# Building a binder for ribosome hibernation promoting factor, step by step

Our target is ribosome hibernation promoting factor from Mesoaciditogaceae.

Target sequence: MSNTKGEIKLKIQYKSRNVDISESMKEYLKKKVEKLERLIDDDSADLEMKFEKEHERTTVEATLRLRSIIVRSKETTKDFYVAIDSCVDTLEKRFKRFKDRYMTLKREKVQPVQPEIKDTEETDKVVKIKKFILSPIDVNEAILQMELLGHEFFVFRNAEDGQINVLYKREDGNYGLIIPQ

Starting binder, the first working design: SLSVELVYRETERRFFEKSEPTLPIRFLRQALKEFVEEMRREGRERKTYEEFVENFLLHLAKFIQANLSKIVIDEEFNQALNDMMETVRRIFNQ

Modelled complex:
Amino acid sequence: MSNTKGEIKLKIQYKSRNVDISESMKEYLKKKVEKLERLIDDDSADLEMKFEKEHERTTVEATLRLRSIIVRSKETTKDFYVAIDSCVDTLEKRFKRFKDRYMTLKREKVQPVQPEIKDTEETDKVVKIKKFILSPIDVNEAILQMELLGHEFFVFRNAEDGQINVLYKREDGNYGLIIPQ
Amino acid sequence: SLSVELVYRETERRFFEKSEPTLPIRFLRQALKEFVEEMRREGRERKTYEEFVENFLLHLAKFIQANLSKIVIDEEFNQALNDMMETVRRIFNQ
């Protein structure tokens, strides 16, 4: 049974393009995520915040990485503080909505196969070539992951046929599934 | 509906030329190029957005399976795909 301190803080990494992230923006963000921090009981959780400015448009992308899942949001506005608010609110909403599924994945110790750094074999040291695609998942899990990431297209390996499938959102609101033959 | 060649040229200009040439980006670029070449050879050069999506995603799934040793399918790949397809959607919406 792991013990969680009452003051779990997300490790926040900042990235930016065409903009300097001010200390006041960082402080604003740290306060904004306090509610999210209280919902998370995973010490390995980290948050990546990406800030980009292009002319009058500001884009904030938040990626929350937990042991078993990734949750993401992206907002484009004219004001970074509005974008931060929207990004964090969306991230929290997605996490809350799927919290029960996340807890199930955590208990089962399901670990999505993440690509490892590719190694080469050499005679002087152990260097491995590892080629992974995502662990096979069923369509329902693919839908969950696609929704948590905010994607409209999702490539995965289908557990039922072992093949690469592509899940996508149709304009009619339903999901389409591309199965190669 | 738009010609597949127009969509290809605009996707090159708006997306690929502005993107860092990571492995996912290069892979998607090649997949699109081969898709367009196949459509040209078959005389199937005009598509609605929905037709483009369905036909390209089928091509992409087959292309990935044929090239599993050359690409890792991870979140970086899926993010790149979504970014590219957002550009494609905008091209069709003009």

All the structures and binding outcomes here come from computation; nobody has measured them.

## Step 1: glutamate 50 to glutamine, aspartate 74 to tyrosine

Glu50 is on the binder's third helix, with its negative charge near the target's Glu171, a like charge. Asp74, in the loop before the fourth helix, has no steady target contact. The substitutions are glutamate 50 to glutamine and aspartate 74 to tyrosine.

Scoring of this pair against the target places it level with the working design, as a prediction, so neither is carried forward. Gln50 now only grazes the target's Arg170, and Tyr74 only grazes Leu134. Removing a like-charge pair may help a little, but such slight contacts offer little to build on.

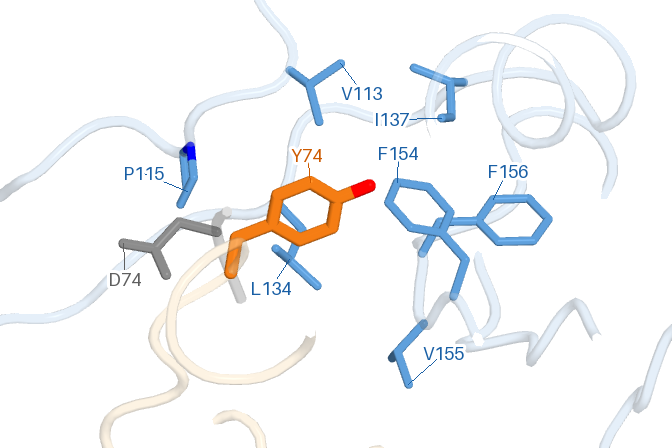
Aspartate 74 to tyrosine, with the old side chain in gray, the new one in orange and target residues, including Leu134, Phe154 and Val155, in blue. Here and below, any dashes link polar atoms that lie close in one sampled model; some don't hold up in repeat predictions, and the text doesn't count them.

## Step 2: glutamate 54 to arginine, phenylalanine 77 to methionine

Glu54, on the third helix, hydrogen-bonds to the target's Tyr168 and forms a salt bridge with its Arg170. Phe77, on the fourth helix, rests against the target's Val155. Here glutamate 54 becomes arginine and phenylalanine 77 becomes methionine.

In comparison to the working design, the binder carrying both shows no predicted change in affinity for the target. The working design stays put. Arg54 has only light contact with Tyr168 and Ile178, and Met77 has no steady contact at all. The contacts don't explain why losing a salt bridge costs so little here.

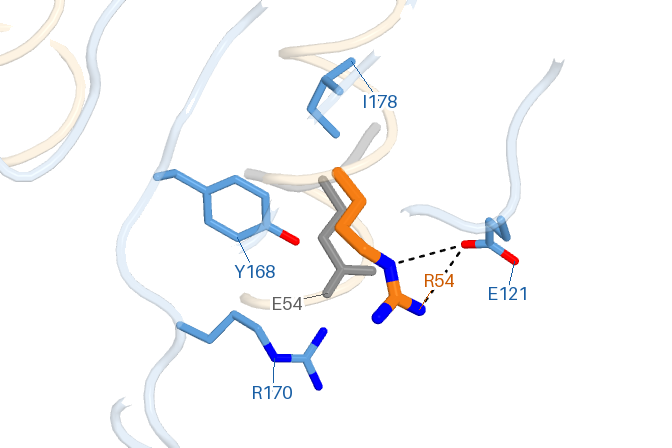
Glutamate 54 to arginine, shown with the target's Tyr168, Arg170 and Ile178.

## Step 3: leucine 57 to tyrosine, asparagine 82 to phenylalanine

Leu57, on the third helix, sits among the target's Phe153, Val166, Tyr168 and Ile178. Asn82, on the fourth, contacts His151 and Phe153, and hydrogen-bonds to His151 and to the backbone of Glu152 and Phe153. The substitutions are leucine 57 to tyrosine and asparagine 82 to phenylalanine.

The binder is changed by two larger aromatic residues. What follows for binding is a large predicted impairment, and both are dropped. Tyr57 keeps only Phe153 and Val166; Phe82 keeps only His151. The binder's Glu54 also loses its bonds to Tyr168 and Arg170. Perhaps the added bulk disturbs the fit, though the pair can't be separated.

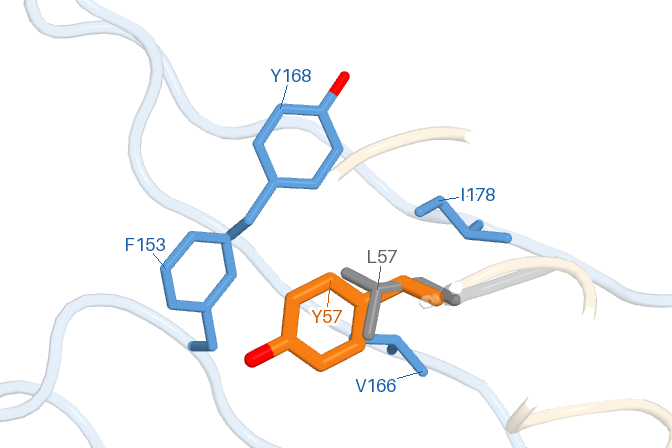
Leucine 57 to tyrosine, shown with the target's Phe153, Val166, Tyr168 and Ile178.

## Step 4: asparagine 78 to valine, asparagine 82 to lysine

Asn78, on the fourth helix, lies against the target's Phe154 and Val155 and hydrogen-bonds to the backbone of Val155. Asn82 still has the contacts just described. Now asparagine 78 becomes valine and asparagine 82 becomes lysine.

Computed scoring of this pair against the target places it below the working design, which is kept. Val78 touches His151 instead, and Lys82 makes only faint contact with Glu152 and Phe153. A likely reason is that valine's side chain cannot hydrogen-bond, so the link to Val155 goes.

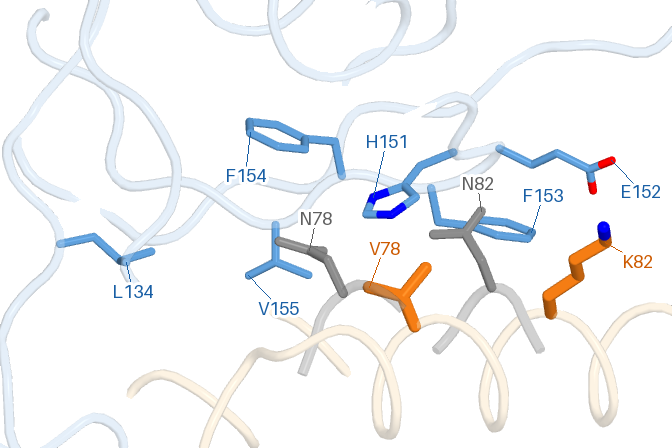
Asparagine 78 to valine and asparagine 82 to lysine, shown with target residues including His151, Phe153, Phe154 and Val155.

## Step 5: asparagine 78 to glutamine, asparagine 82 to serine

The same two positions, with the same starting contacts, now take different polar residues: asparagine 78 to glutamine and asparagine 82 to serine.

In comparison to the working design, the binder carrying both shows a predicted gain in affinity for the target. Both are carried forward. Gln78 keeps every contact Asn78 had, including the hydrogen bond to the backbone of Val155. Ser82 keeps only its contact with His151. On paper, then, bonds are lost, and the contacts don't explain the gain. Perhaps a small polar residue simply sits more easily at 82.

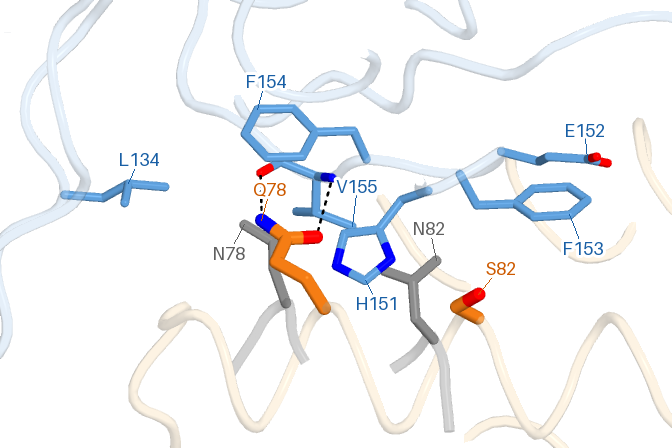
Asparagine 78 to glutamine and asparagine 82 to serine, shown with target residues including His151, Phe153, Phe154 and Val155.

## Step 6: valine 53 to tryptophan, methionine 85 to tyrosine

Val53, on the third helix, touches the target's Tyr168. Met85, on the fourth, touches Phe153. The substitutions are valine 53 to tryptophan and methionine 85 to tyrosine.

The binder is changed by two bulky aromatics. What follows for binding is predicted impairment, and neither is kept. Trp53 moves to Phe153, while Tyr85 meets Glu152 and Phe153. Elsewhere, the binder's Glu54 gives up Arg170 and pairs with the binder's own Lys18, and Leu57 loses Tyr168. The large side chains may gain local contact at their neighbors' expense.

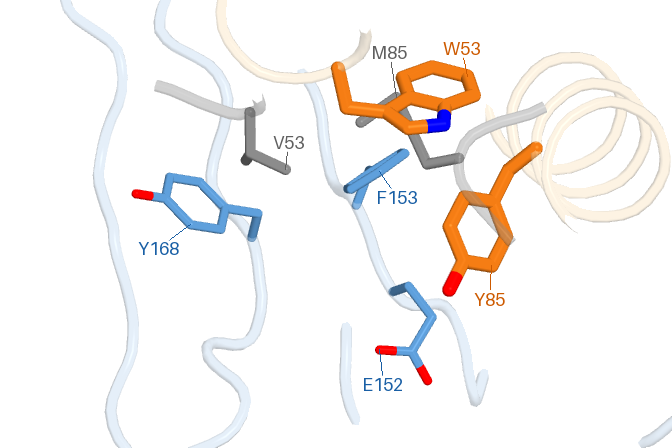
Valine 53 to tryptophan and methionine 85 to tyrosine, shown with the target's Glu152, Phe153 and Tyr168.

## Step 7: leucine 58 to asparagine, isoleucine 64 to glutamine

Both residues are on the third helix. Leu58 covers the target's Ile178 and Pro180; Ile64 covers Val155 and Ile164. The substitutions are leucine 58 to asparagine and isoleucine 64 to glutamine.

Scoring of the two together against the target places them below the working design, as a prediction, and they are set aside. Asn58 holds on to Ile178 but not Pro180, and Gln64 has only light contact with its old partners. Polar side chains are probably a poor match for these greasy target residues.

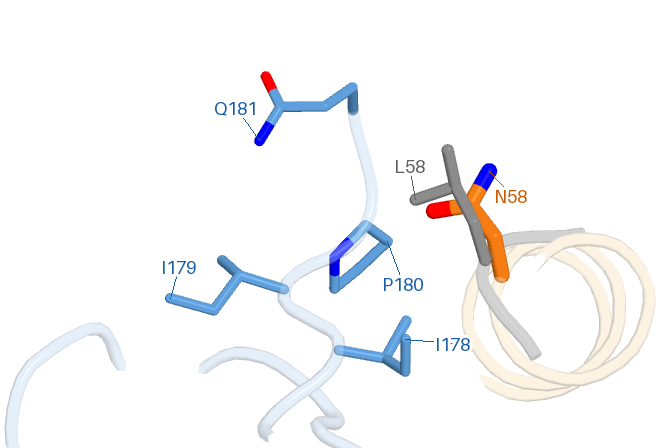
Leucine 58 to asparagine, shown with the target's Ile178, Ile179, Pro180 and Gln181.

## Step 8: leucine 57 to arginine, glutamate 75 to aspartate

Leu57 is still in its cluster of Phe153, Val166, Tyr168 and Ile178. Glu75, on the fourth helix, contacts the target's Arg72, Leu149 and His151, with a salt bridge to Arg72 and a hydrogen bond to His151. Now leucine 57 becomes arginine and glutamate 75 becomes aspartate.

In comparison to the working design, the binder carrying this pair shows a large predicted loss of affinity for the target. The working design is unchanged. Arg57 loses Val166, and Asp75 switches to a salt bridge with the target's Arg65 and contact with Ile70. A charge placed among nonpolar residues is a plausible cost, but the shorter acid may contribute.

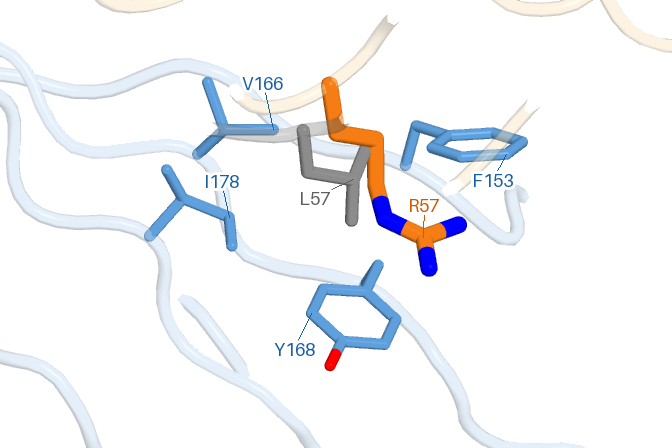
Leucine 57 to arginine, shown with the target's Phe153, Val166, Tyr168 and Ile178.

## Step 9: glutamine 78 to asparagine, glutamine 79 to arginine

Gln78 lies on the target's Phe154 and Val155, bonded to the backbone of Val155. Its neighbor Gln79 hydrogen-bonds to Arg72 and touches His151. The substitutions are glutamine 78 back to asparagine and glutamine 79 to arginine.

The binder is changed by this neighboring pair. What follows for binding is predicted impairment, so both glutamines stay. Asn78 keeps all the contacts of Gln78. Arg79 gains a salt bridge with the target's Glu61 but sits near the like charge of Arg72. That repulsion may offset the new attraction, though the contacts don't settle which substitution hurts.

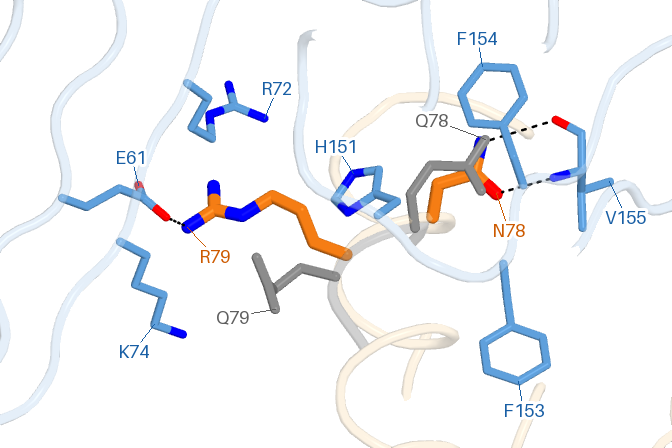
Glutamine 78 to asparagine and glutamine 79 to arginine, shown with target residues including Glu61, Arg72, His151 and Val155.

## Step 10: valine 53 to tryptophan, glutamine 65 to leucine

Val53 touches the target's Tyr168. Gln65, further along the third helix, hydrogen-bonds to the backbone of Ile164. Here valine 53 becomes tryptophan again, this time with glutamine 65 to leucine.

Computed scoring of the pair against the target places it below the working design, and neither is adopted. Trp53 reaches Phe153, Tyr168 and Ile178, and Leu65 rests on Ile164. The contact is broader, but leucine's side chain can't make the hydrogen bond, and Glu54 again loses Arg170. Those losses may outweigh the gains.

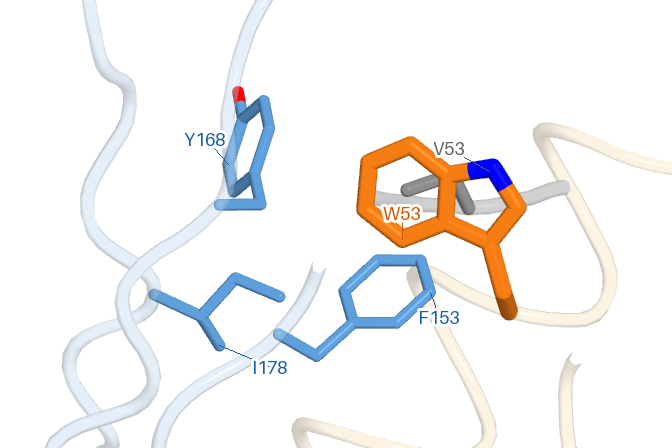
Valine 53 to tryptophan, shown with the target's Phe153, Tyr168 and Ile178.

## Step 11: glutamate 54 to aspartate, leucine 57 to phenylalanine

Glu54 holds the target's Arg170 in a salt bridge, and Leu57 fills its usual nonpolar cluster. The substitutions are glutamate 54 to aspartate and leucine 57 to phenylalanine.

In comparison to the working design, the binder carrying both shows a predicted loss of affinity for the target, so both revert. Asp54 only brushes Tyr168 and Ile178, and Phe57 loses Tyr168. Aspartate has the same charge but is shorter, which may be why the salt bridge disappears.

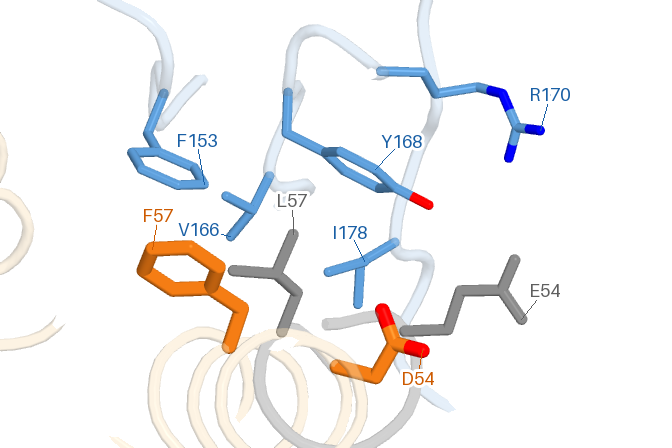
Glutamate 54 to aspartate and leucine 57 to phenylalanine, shown with the target's Phe153, Val166, Tyr168, Arg170 and Ile178.

## Step 12: alanine 61 to serine, glutamine 79 to arginine

Ala61, on the third helix, touches the target's Pro180. Gln79 bonds to Arg72 and touches His151. Now alanine 61 becomes serine, and glutamine 79 becomes arginine once more, with Gln78 left alone.

The binder is changed by these two substitutions. What follows for binding is predicted enhancement, and both join the working design. Ser61 touches Ile164 as well as Pro180. Arg79 forms the salt bridge with Glu61 and keeps His151, despite the like charges of Lys50 and Arg72 nearby. The opposite-charge pairing may help, but the share due to Ser61 is unknown.

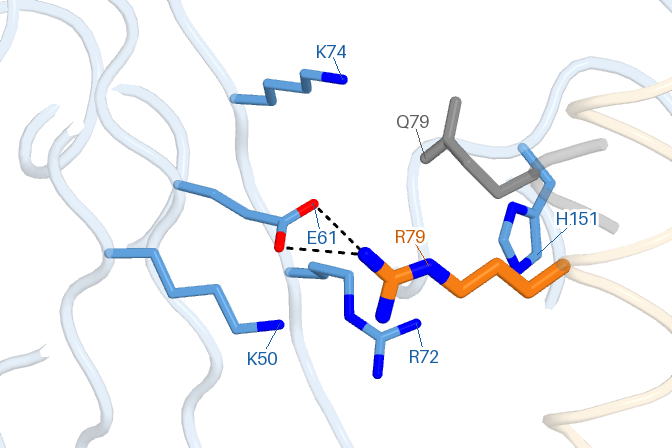
Glutamine 79 to arginine, shown with the target's Lys50, Glu61, Arg72, Lys74 and His151.

## Step 13: leucine 58 to methionine, arginine 79 to tyrosine

Leu58 covers the target's Ile178 and Pro180, and Arg79 has the contacts just described. The substitutions are leucine 58 to methionine and arginine 79 to tyrosine.

Scoring of this pair against the target places it far below the working design, as a prediction, and both are rejected. Met58 keeps its partners and adds Ile179. Tyr79 keeps only His151. Since tyrosine carries no positive charge to pair with Glu61, the loss of that salt bridge is a reasonable suspect.

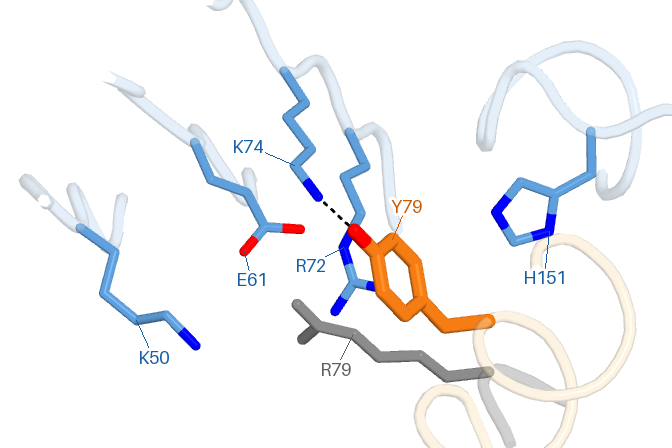
Arginine 79 to tyrosine, shown with the target's Lys50, Glu61, Arg72, Lys74 and His151.

## Step 14: glutamate 50 to arginine, leucine 57 to isoleucine

Glu50 now has only slight contact with the target's Glu171, while Leu57 remains in its cluster. Here glutamate 50 becomes arginine and leucine 57 becomes isoleucine.

In comparison to the working design, the binder carrying both shows a large predicted loss of affinity for the target, and neither is kept. Arg50 lies near Arg170, a like charge that may repel it. Ile57 touches all four of leucine's partners, so the contacts don't explain the size of the drop.

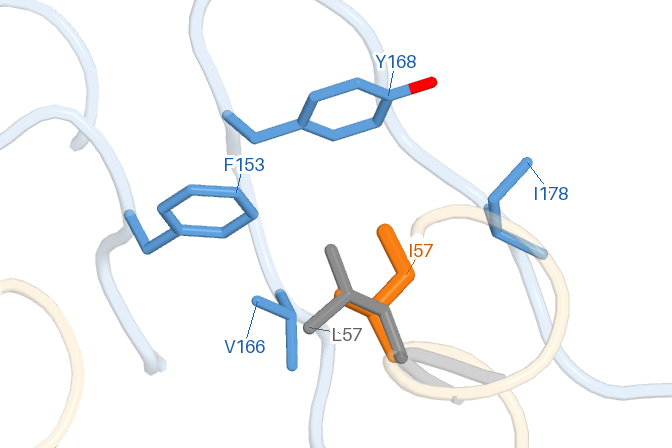
Leucine 57 to isoleucine, shown with the target's Phe153, Val166, Tyr168 and Ile178.

## Step 15: isoleucine 64 to leucine, leucine 68 to phenylalanine

Ile64 touches the target's Val155 and Ile164, and Leu68, near the end of the third helix, touches Ile164. The substitutions are isoleucine 64 to leucine and leucine 68 to phenylalanine.

The binder is changed by two nonpolar swaps. What follows for binding is a large predicted impairment, and the working design stands. Leu64 keeps both partners, but Phe68 shifts to Leu134, and Ser61 loses Ile164. The larger ring may not fit where leucine did.

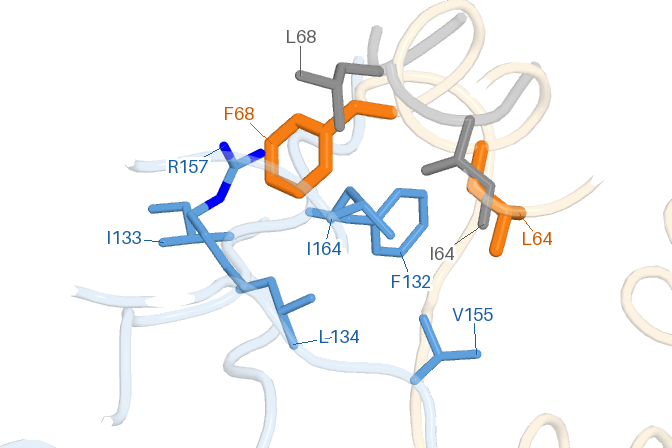
Isoleucine 64 to leucine and leucine 68 to phenylalanine, shown with target residues including Leu134, Val155 and Ile164.

## The best design, and what this target wants

The overall best is the working design from step 12. It carries serine 61, glutamine 78, arginine 79 and serine 82, and its predicted binding is far better than the starting design's.

Final binder: SLSVELVYRETERRFFEKSEPTLPIRFLRQALKEFVEEMRREGRERKTYEEFVENFLLHLSKFIQANLSKIVIDEEFQRALSDMMETVRRIFNQ

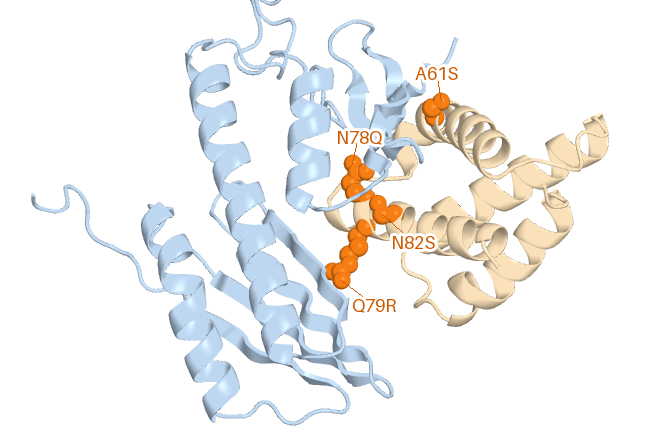
The whole final complex, with the target in pale blue, the binder in pale orange and the side chains that differ from the start as orange spheres.

The predictions favor a nonpolar stripe along the third helix. Leucine 57 is its clearest member: tyrosine, arginine, phenylalanine and isoleucine all come with a loss there, though always alongside another substitution. Leucine 58, isoleucine 64 and leucine 68 also look best left alone, facing the target's Ile178, Pro180, Val155 and Ile164. Extra bulk is no shortcut, as tryptophan 53 loses in both its trials despite touching more of the target.

On the fourth helix, the predictions favor polar residues. Position 78 wants a side chain that can bond to the backbone of Val155; glutamine is in the best design, and asparagine makes the same contacts. Position 82 favors small, polar serine over phenylalanine or lysine. At position 79, arginine can pair with the target's Glu61, yet it appears in one losing pair and one winning pair, so its value may depend on its companions.

Charge elsewhere calls for care. Glutamate 54 pairs with Arg170, but its replacement by arginine in step 2 costs nothing overall, so that salt bridge looks useful rather than proven essential. Near Arg170, a new positive charge at position 50 is best avoided, though its own cost was never isolated.